The binder covers a surface of strands, helices and loops on a DsrE family protein from Pygmaiobacter massiliensis, where nonpolar side chains lie among polar and charged ones.

Target sequence: MIKAVFHIDDAERWQMVFKNVENLLAYYADKSELAQIEIVSNGNAVVPLAQKDVAFSAAVETLTQKDVLVCACANALRGWEISAKDLLPNVNIVPAGVVELVEKQRDGYAYIKP

Starting antibody Fv: VH: QVQLVQSGAEVKKPGASVKVSCKASGYSFNRFAISWVRQAPGQGLEWMGVIRGNGETTYAQKLQGRVTMTTDTSTSTAYMELRSLRSDDTAVYYCARVKHSQLDVWGQGTTVTVSS VL: DIQMTQSPSSLSASVGDRVTITCRASEDISGYLSWYQQKPGKAPKLLIYAADFLDTGVPSRFSGSGSGTDFTLTISSLQPEDFATYYCQQDYPGSTFGQGTKLEIK

Nothing here is measured: structures and outcomes alike are model predictions. Binder residues carry H: or L: for the heavy or light chain, target residues have no prefix, and numbering is sequential along each chain. Each variant is built on and compared with the current lead, initially the starting design, and its changes carry forward only where stated.

The set H:Asn54Arg, H:Thr58Tyr and H:His100Asn is predicted to underperform the current lead by a wide margin. In CDR-H3, H:His100 lies against Asn92 and Val94 and hydrogen-bonds to Glu100, whereas the shorter asparagine keeps only Val94. In CDR-H2, H:Arg54 trades a hydrogen bond to the Arg106 backbone for contact with Gly108, and H:58 stays clear of the target. The lost polar contacts may explain the drop.

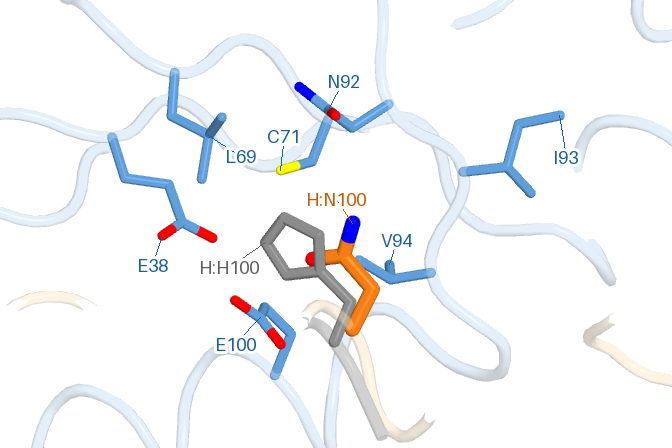
H:His100Asn near Asn92, Val94 and Glu100, with the old side chain gray, the new one orange and target residues blue. Only one of the repeated predictions is pictured each time, with dashes for its possible hydrogen bonds; only those that persist from model to model count as bonds in the text.

Once H:Ser28Gly, L:Tyr49Glu and L:Phe53Leu are in the sequence, expected affinity is much lower. The CDR-L2 ring of L:Phe53 spans a nonpolar patch of Ala74, Leu77, Ala84 and Ile93, of which leucine reaches only Ile93. Glutamate at framework position L:49 scarcely meets Ile93, where tyrosine rests, and glycine in CDR-H1 loses serine's hydrogen bond to Gln36.

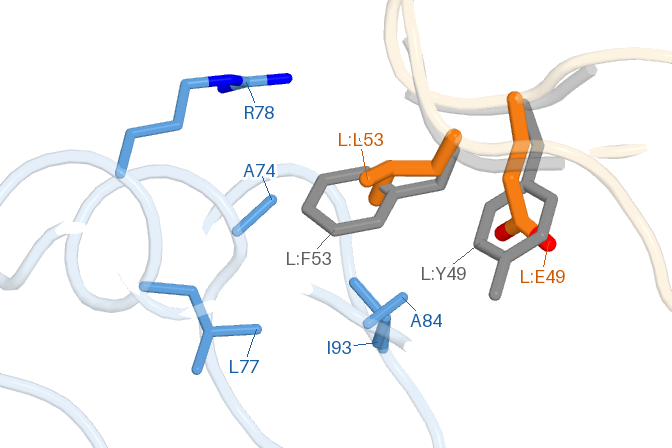
L:Phe53Leu and L:Tyr49Glu beside Ala74, Leu77, Ala84 and Ile93.

The computed effect of H:Asn30Phe, H:Phe32Tyr and L:Phe53Val is a large decrease in binding. Valine, like leucine, retains only Ile93, suggesting that smaller aliphatic groups cannot cover the patch. In CDR-H1, H:Phe30 replaces a hydrogen bond to Gln36 with packing against Met1 and Gln36, while H:Tyr32 largely loses Leu69. All three changes may contribute.

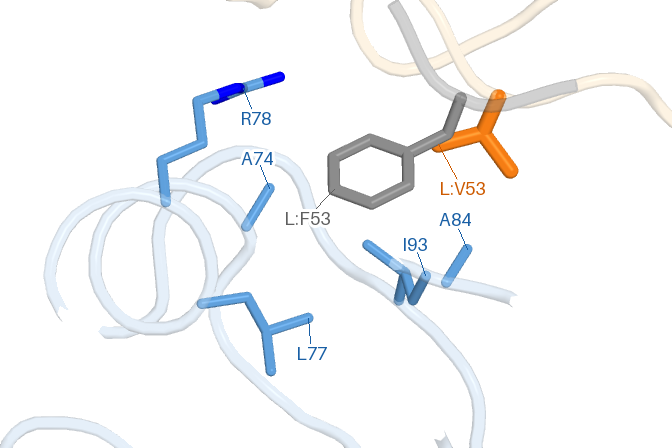
L:Phe53Val beside Ala74, Leu77, Ala84 and Ile93.

According to the model, H:Ser101Glu with L:Tyr32Asn leaves binding about the same. Asparagine in CDR-L1 keeps Pro95 but gives up Ala96 and Val99. H:Glu101 picks up Val99, though it brings its negative charge close to Glu100. New CDR-H2 contacts with Arg106 and Asp107 may offset these costs.

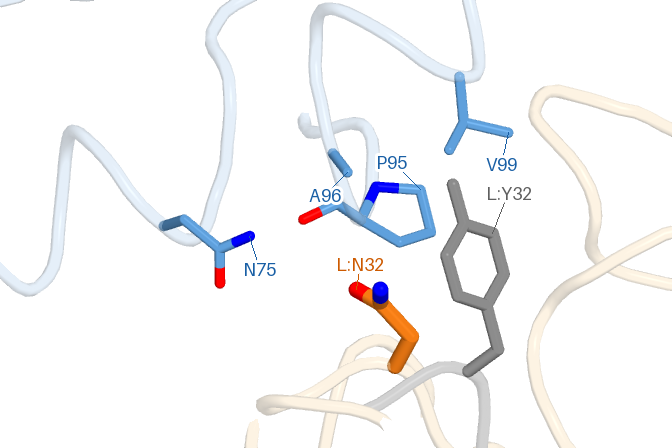
L:Tyr32Asn near Pro95, Ala96 and Val99.

Placed in the current lead, H:Ser28Tyr, H:Phe32Trp and L:Ala51Gln leave predicted binding roughly where it is. H:Tyr28 lies against Met1 and Gln36 without serine's hydrogen bond, H:Trp32 keeps Leu69, and L:Gln51 makes fuller contact with Arg78. There seems to be room for the added bulk, although H:Arg52 loses its salt bridge to Glu103.

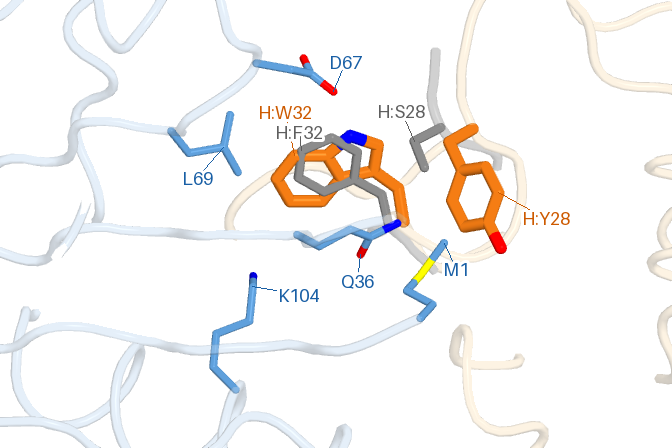
H:Ser28Tyr and H:Phe32Trp near Met1, Gln36 and Leu69.

The predicted outcome of H:Ser101His with L:Tyr32Phe is an improvement in target engagement. Where serine only grazes Pro95, histidine rests on it and hydrogen-bonds to Glu103, which H:Arg52 releases. L:Phe32 keeps Pro95, Ala96 and Val99, nonpolar partners with little evident use for a hydroxyl. Either change could supply the gain, and both enter the current lead.

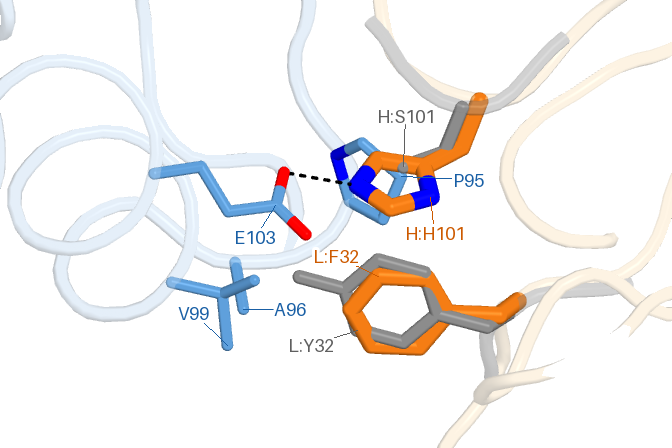
L:Tyr32Phe and H:Ser101His beside Pro95, Ala96, Val99 and Glu103.

The combination of H:Ser28Arg, L:Phe32Leu and L:Ala50Glu falls far behind the current lead in the predictions. The model cannot place this variant reliably, so its contacts are unknown. L:Ala50 sits against Pro95 with its backbone bonded to Arg78, a position that may be too tight for glutamate.

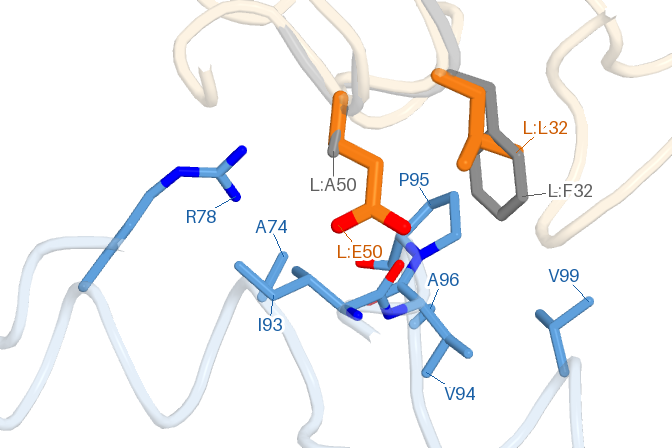
L:Ala50Glu and L:Phe32Leu, laid onto the current lead's pose, near Arg78, Pro95 and Val99.

With H:His101Arg, L:Tyr49Phe and L:Phe53Leu in place, expected affinity is lower. H:Arg101 shifts from Pro95 to Val99 and forms a salt bridge with Glu103, and L:Phe49 still covers Ile93. L:Leu53 again contacts Ile93 alone, making the uncovered patch the likeliest cause, though the variant does not isolate it.

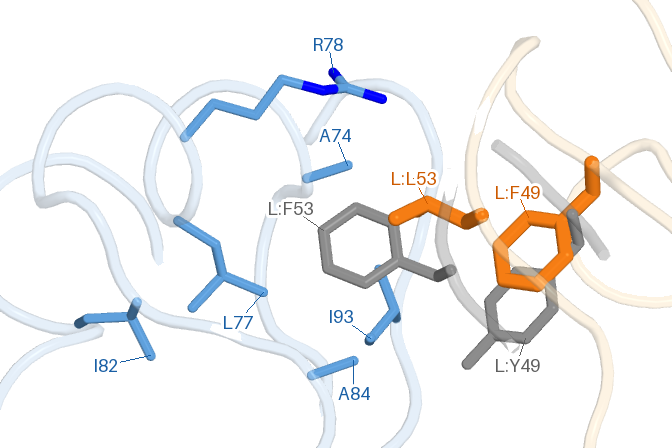
L:Phe53Leu and L:Tyr49Phe near Leu77, Arg78, Ala84 and Ile93.

For H:Asn30Met, H:Asn54His and L:Asp52Gln, the computed effect is a decrease in binding. Methionine loses the hydrogen bond to Gln36, and neutral L:Gln52 reduces a salt bridge with Arg78 to hydrogen bonding and packing. H:His54 gains a hydrogen bond to Asp107, apparently too little to compensate.

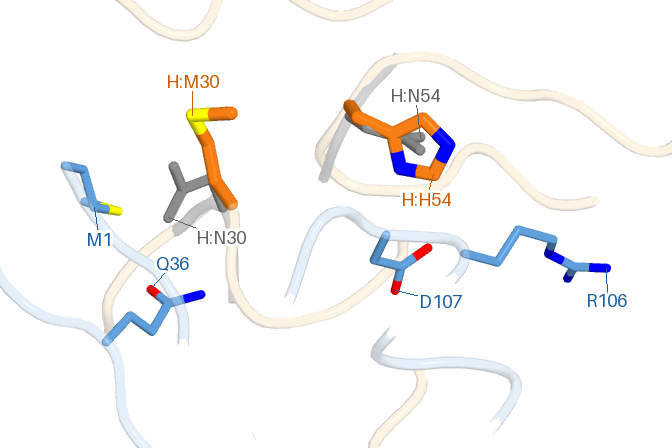
H:Asn54His and H:Asn30Met near Met1, Gln36, Arg106 and Asp107.

In the model, H:His100Leu with L:Asp52Tyr sharply weakens binding. Leucine fits against Cys71, Asn92 and Val94 but cannot hydrogen-bond to Glu100. Tyrosine touches Arg78 without pairing with its charge, and L:Ala50 and L:Phe53 also lose that arginine. Packing seems a poor substitute for polar pairing at one or both sites.

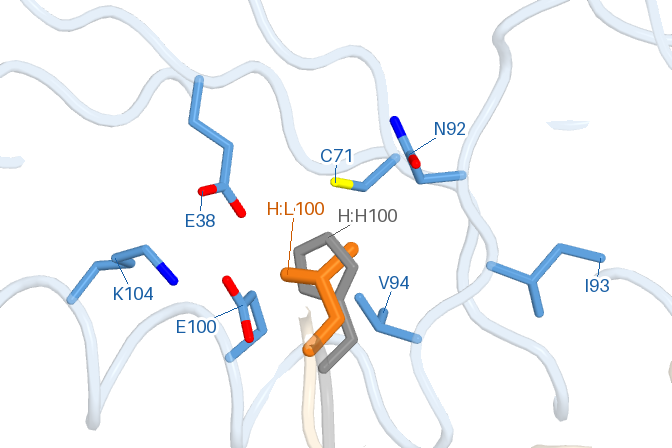
H:His100Leu among Cys71, Asn92, Val94 and Glu100.

Introduced into the current lead, H:Asn54Pro and L:Phe32Tyr shift predicted binding unfavorably. Proline gives up faint contacts with Arg106 and Asp107, and nearby H:Glu56 loses its salt bridge to Arg106. L:Tyr32 keeps only Pro95. Since tyrosine also reaches Ala96 and Val99 in the starting design, its fit probably depends on its neighbors.

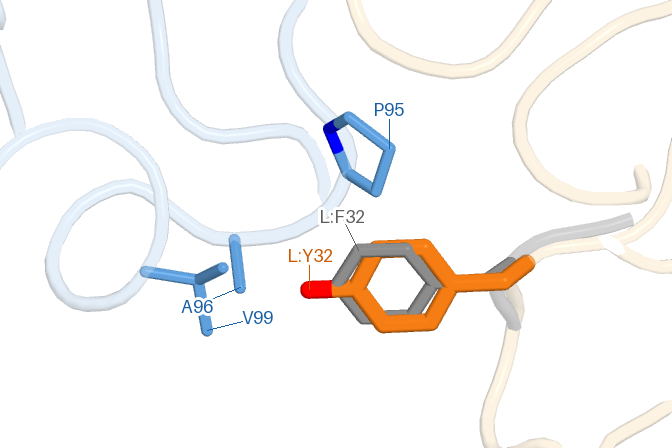
L:Phe32Tyr beside Pro95, Ala96 and Val99.

The modelled result of H:Asn54Phe, L:Gly31Asn and L:Leu54Glu is better engagement of the target. H:Phe54 lies against Lys3 and Asp107, where asparagine makes only glancing contact. Unlike glycine, L:Asn31 in CDR-L1 hydrogen-bonds to Asn75 and the Pro95 backbone. L:Glu54 in CDR-L2 merely brushes Ala84. Their contributions cannot be separated here, and all three join the current lead.

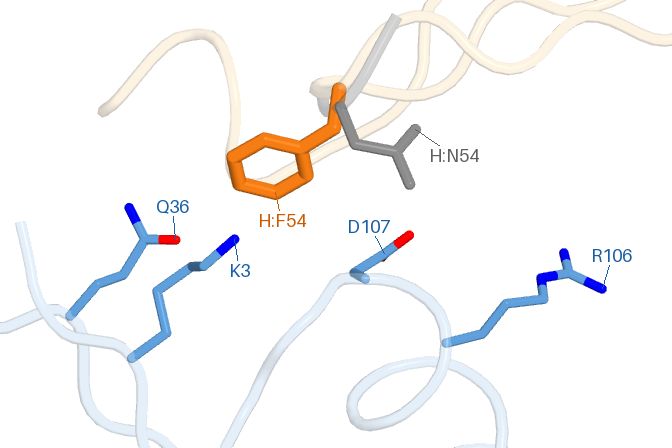
H:Asn54Phe near Lys3, Gln36, Arg106 and Asp107.

The set H:Phe54Asn, L:Asn31Gly and L:Asp55Gln is predicted to roughly match the current lead. The two reversions remove the Lys3 and Asn75 contacts, while H:Asn54 bonds to the Arg106 backbone and L:55 stays off the target. H:Phe54 and L:Asn31 thus look dispensable in this setting. The retained L:Glu54 may matter, but its contacts do not explain how.

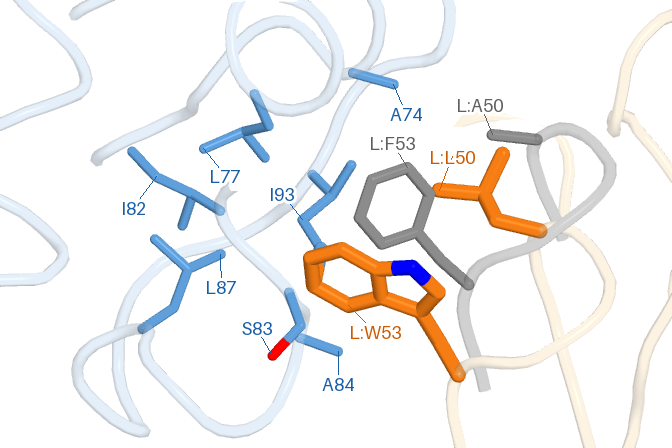
L:Phe53Trp and L:Ala50Leu near Ala74, Leu77, Ala84 and Ile93.

Just before that reversion variant, and from the same lead, comes the set H:Arg52Tyr, L:Ala50Leu and L:Phe53Trp, whose expected affinity is much lower. No dependable bound arrangement emerges. Tyrosine cannot keep the H:Arg52 salt bridge to Asp107, and the two enlarged CDR-L2 side chains may crowd the surface around Pro95 and Ile93.

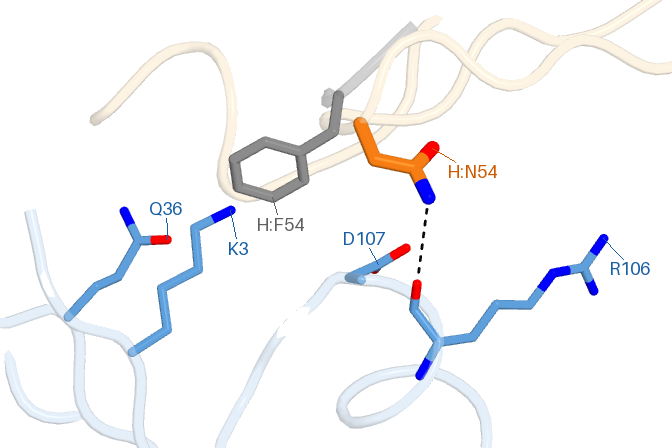
H:Phe54Asn, from the reversion variant, near Lys3, Gln36, Arg106 and Asp107.

The computed effect of H:Asn30Thr with H:Arg31Gln on binding is about neutral. In CDR-H1, threonine keeps a hydrogen bond to Gln36 and adds one through its backbone. Glutamine reproduces arginine's contacts with Gln36, Leu69 and the Asp67 backbone, so a positive charge appears unnecessary here.

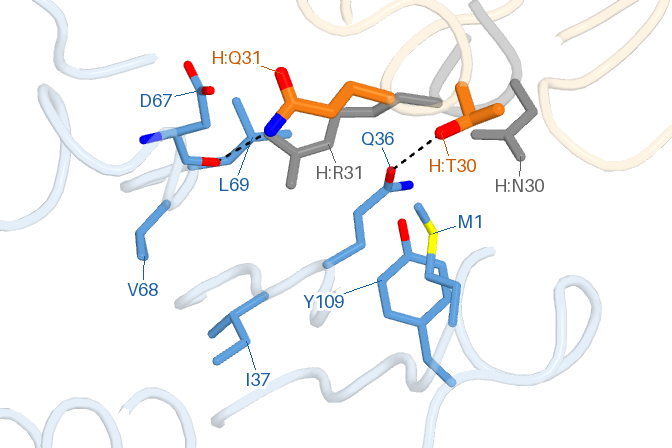
H:Arg31Gln and H:Asn30Thr beside Gln36, Asp67 and Leu69.

According to the model, H:Asn30Thr and H:Arg31Gln together with H:Gly53Pro increase binding. The CDR-H1 pair makes the same contacts as in the preceding variant, which points to proline as the difference in this background. It only skims Asp107, so direct contact explains little; replacing a flexible glycine may instead steady CDR-H2. All three changes carry forward.

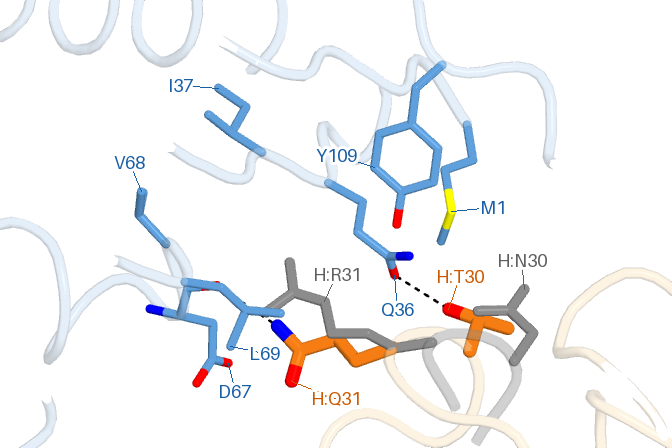
H:Arg31Gln and H:Asn30Thr near Met1, Gln36, Asp67 and Leu69.

This variant is the best overall, with predicted binding far better than that of the starting design. It carries H:Asn30Thr, H:Arg31Gln, H:Gly53Pro, H:Asn54Phe, H:Ser101His, L:Gly31Asn, L:Tyr32Phe and L:Leu54Glu.

Final sequence: VH: QVQLVQSGAEVKKPGASVKVSCKASGYSFTQFAISWVRQAPGQGLEWMGVIRPFGETTYAQKLQGRVTMTTDTSTSTAYMELRSLRSDDTAVYYCARVKHHQLDVWGQGTTVTVSS VL: DIQMTQSPSSLSASVGDRVTITCRASEDISNFLSWYQQKPGKAPKLLIYAADFEDTGVPSRFSGSGSGTDFTLTISSLQPEDFATYYCQQDYPGSTFGQGTKLEIK

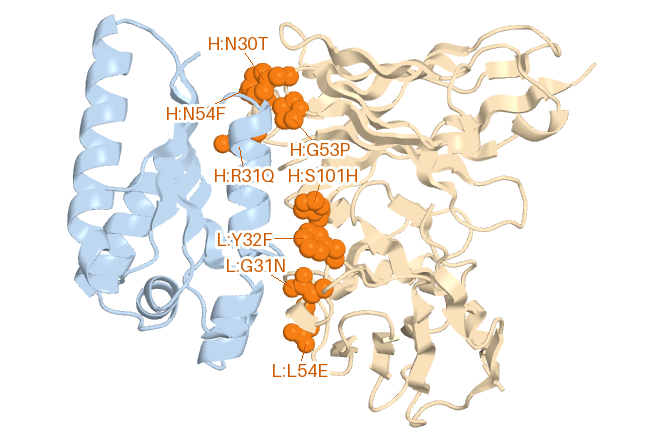
The final complex, with the target pale blue, the binder pale orange and side chains that differ from the start as orange spheres.

On the light chain, the predictions favor phenylalanine at L:53 over the patch around Ile93 and at L:32 over Pro95, Ala96 and Val99, with a small L:Ala50 and an acidic L:Asp52 holding Arg78. On the heavy chain, they favor histidines at H:100 and H:101, which combine packing with hydrogen bonds to Glu100 and Glu103, a small polar residue at H:30 for Gln36, and proline at H:53. Because the changes come in groups, most of these preferences are inferred. The predictions argue against shrinking L:Phe53, enlarging L:Ala50, neutralizing L:Asp52, or trading the hydrogen bonds of H:30 and H:100 for nonpolar bulk.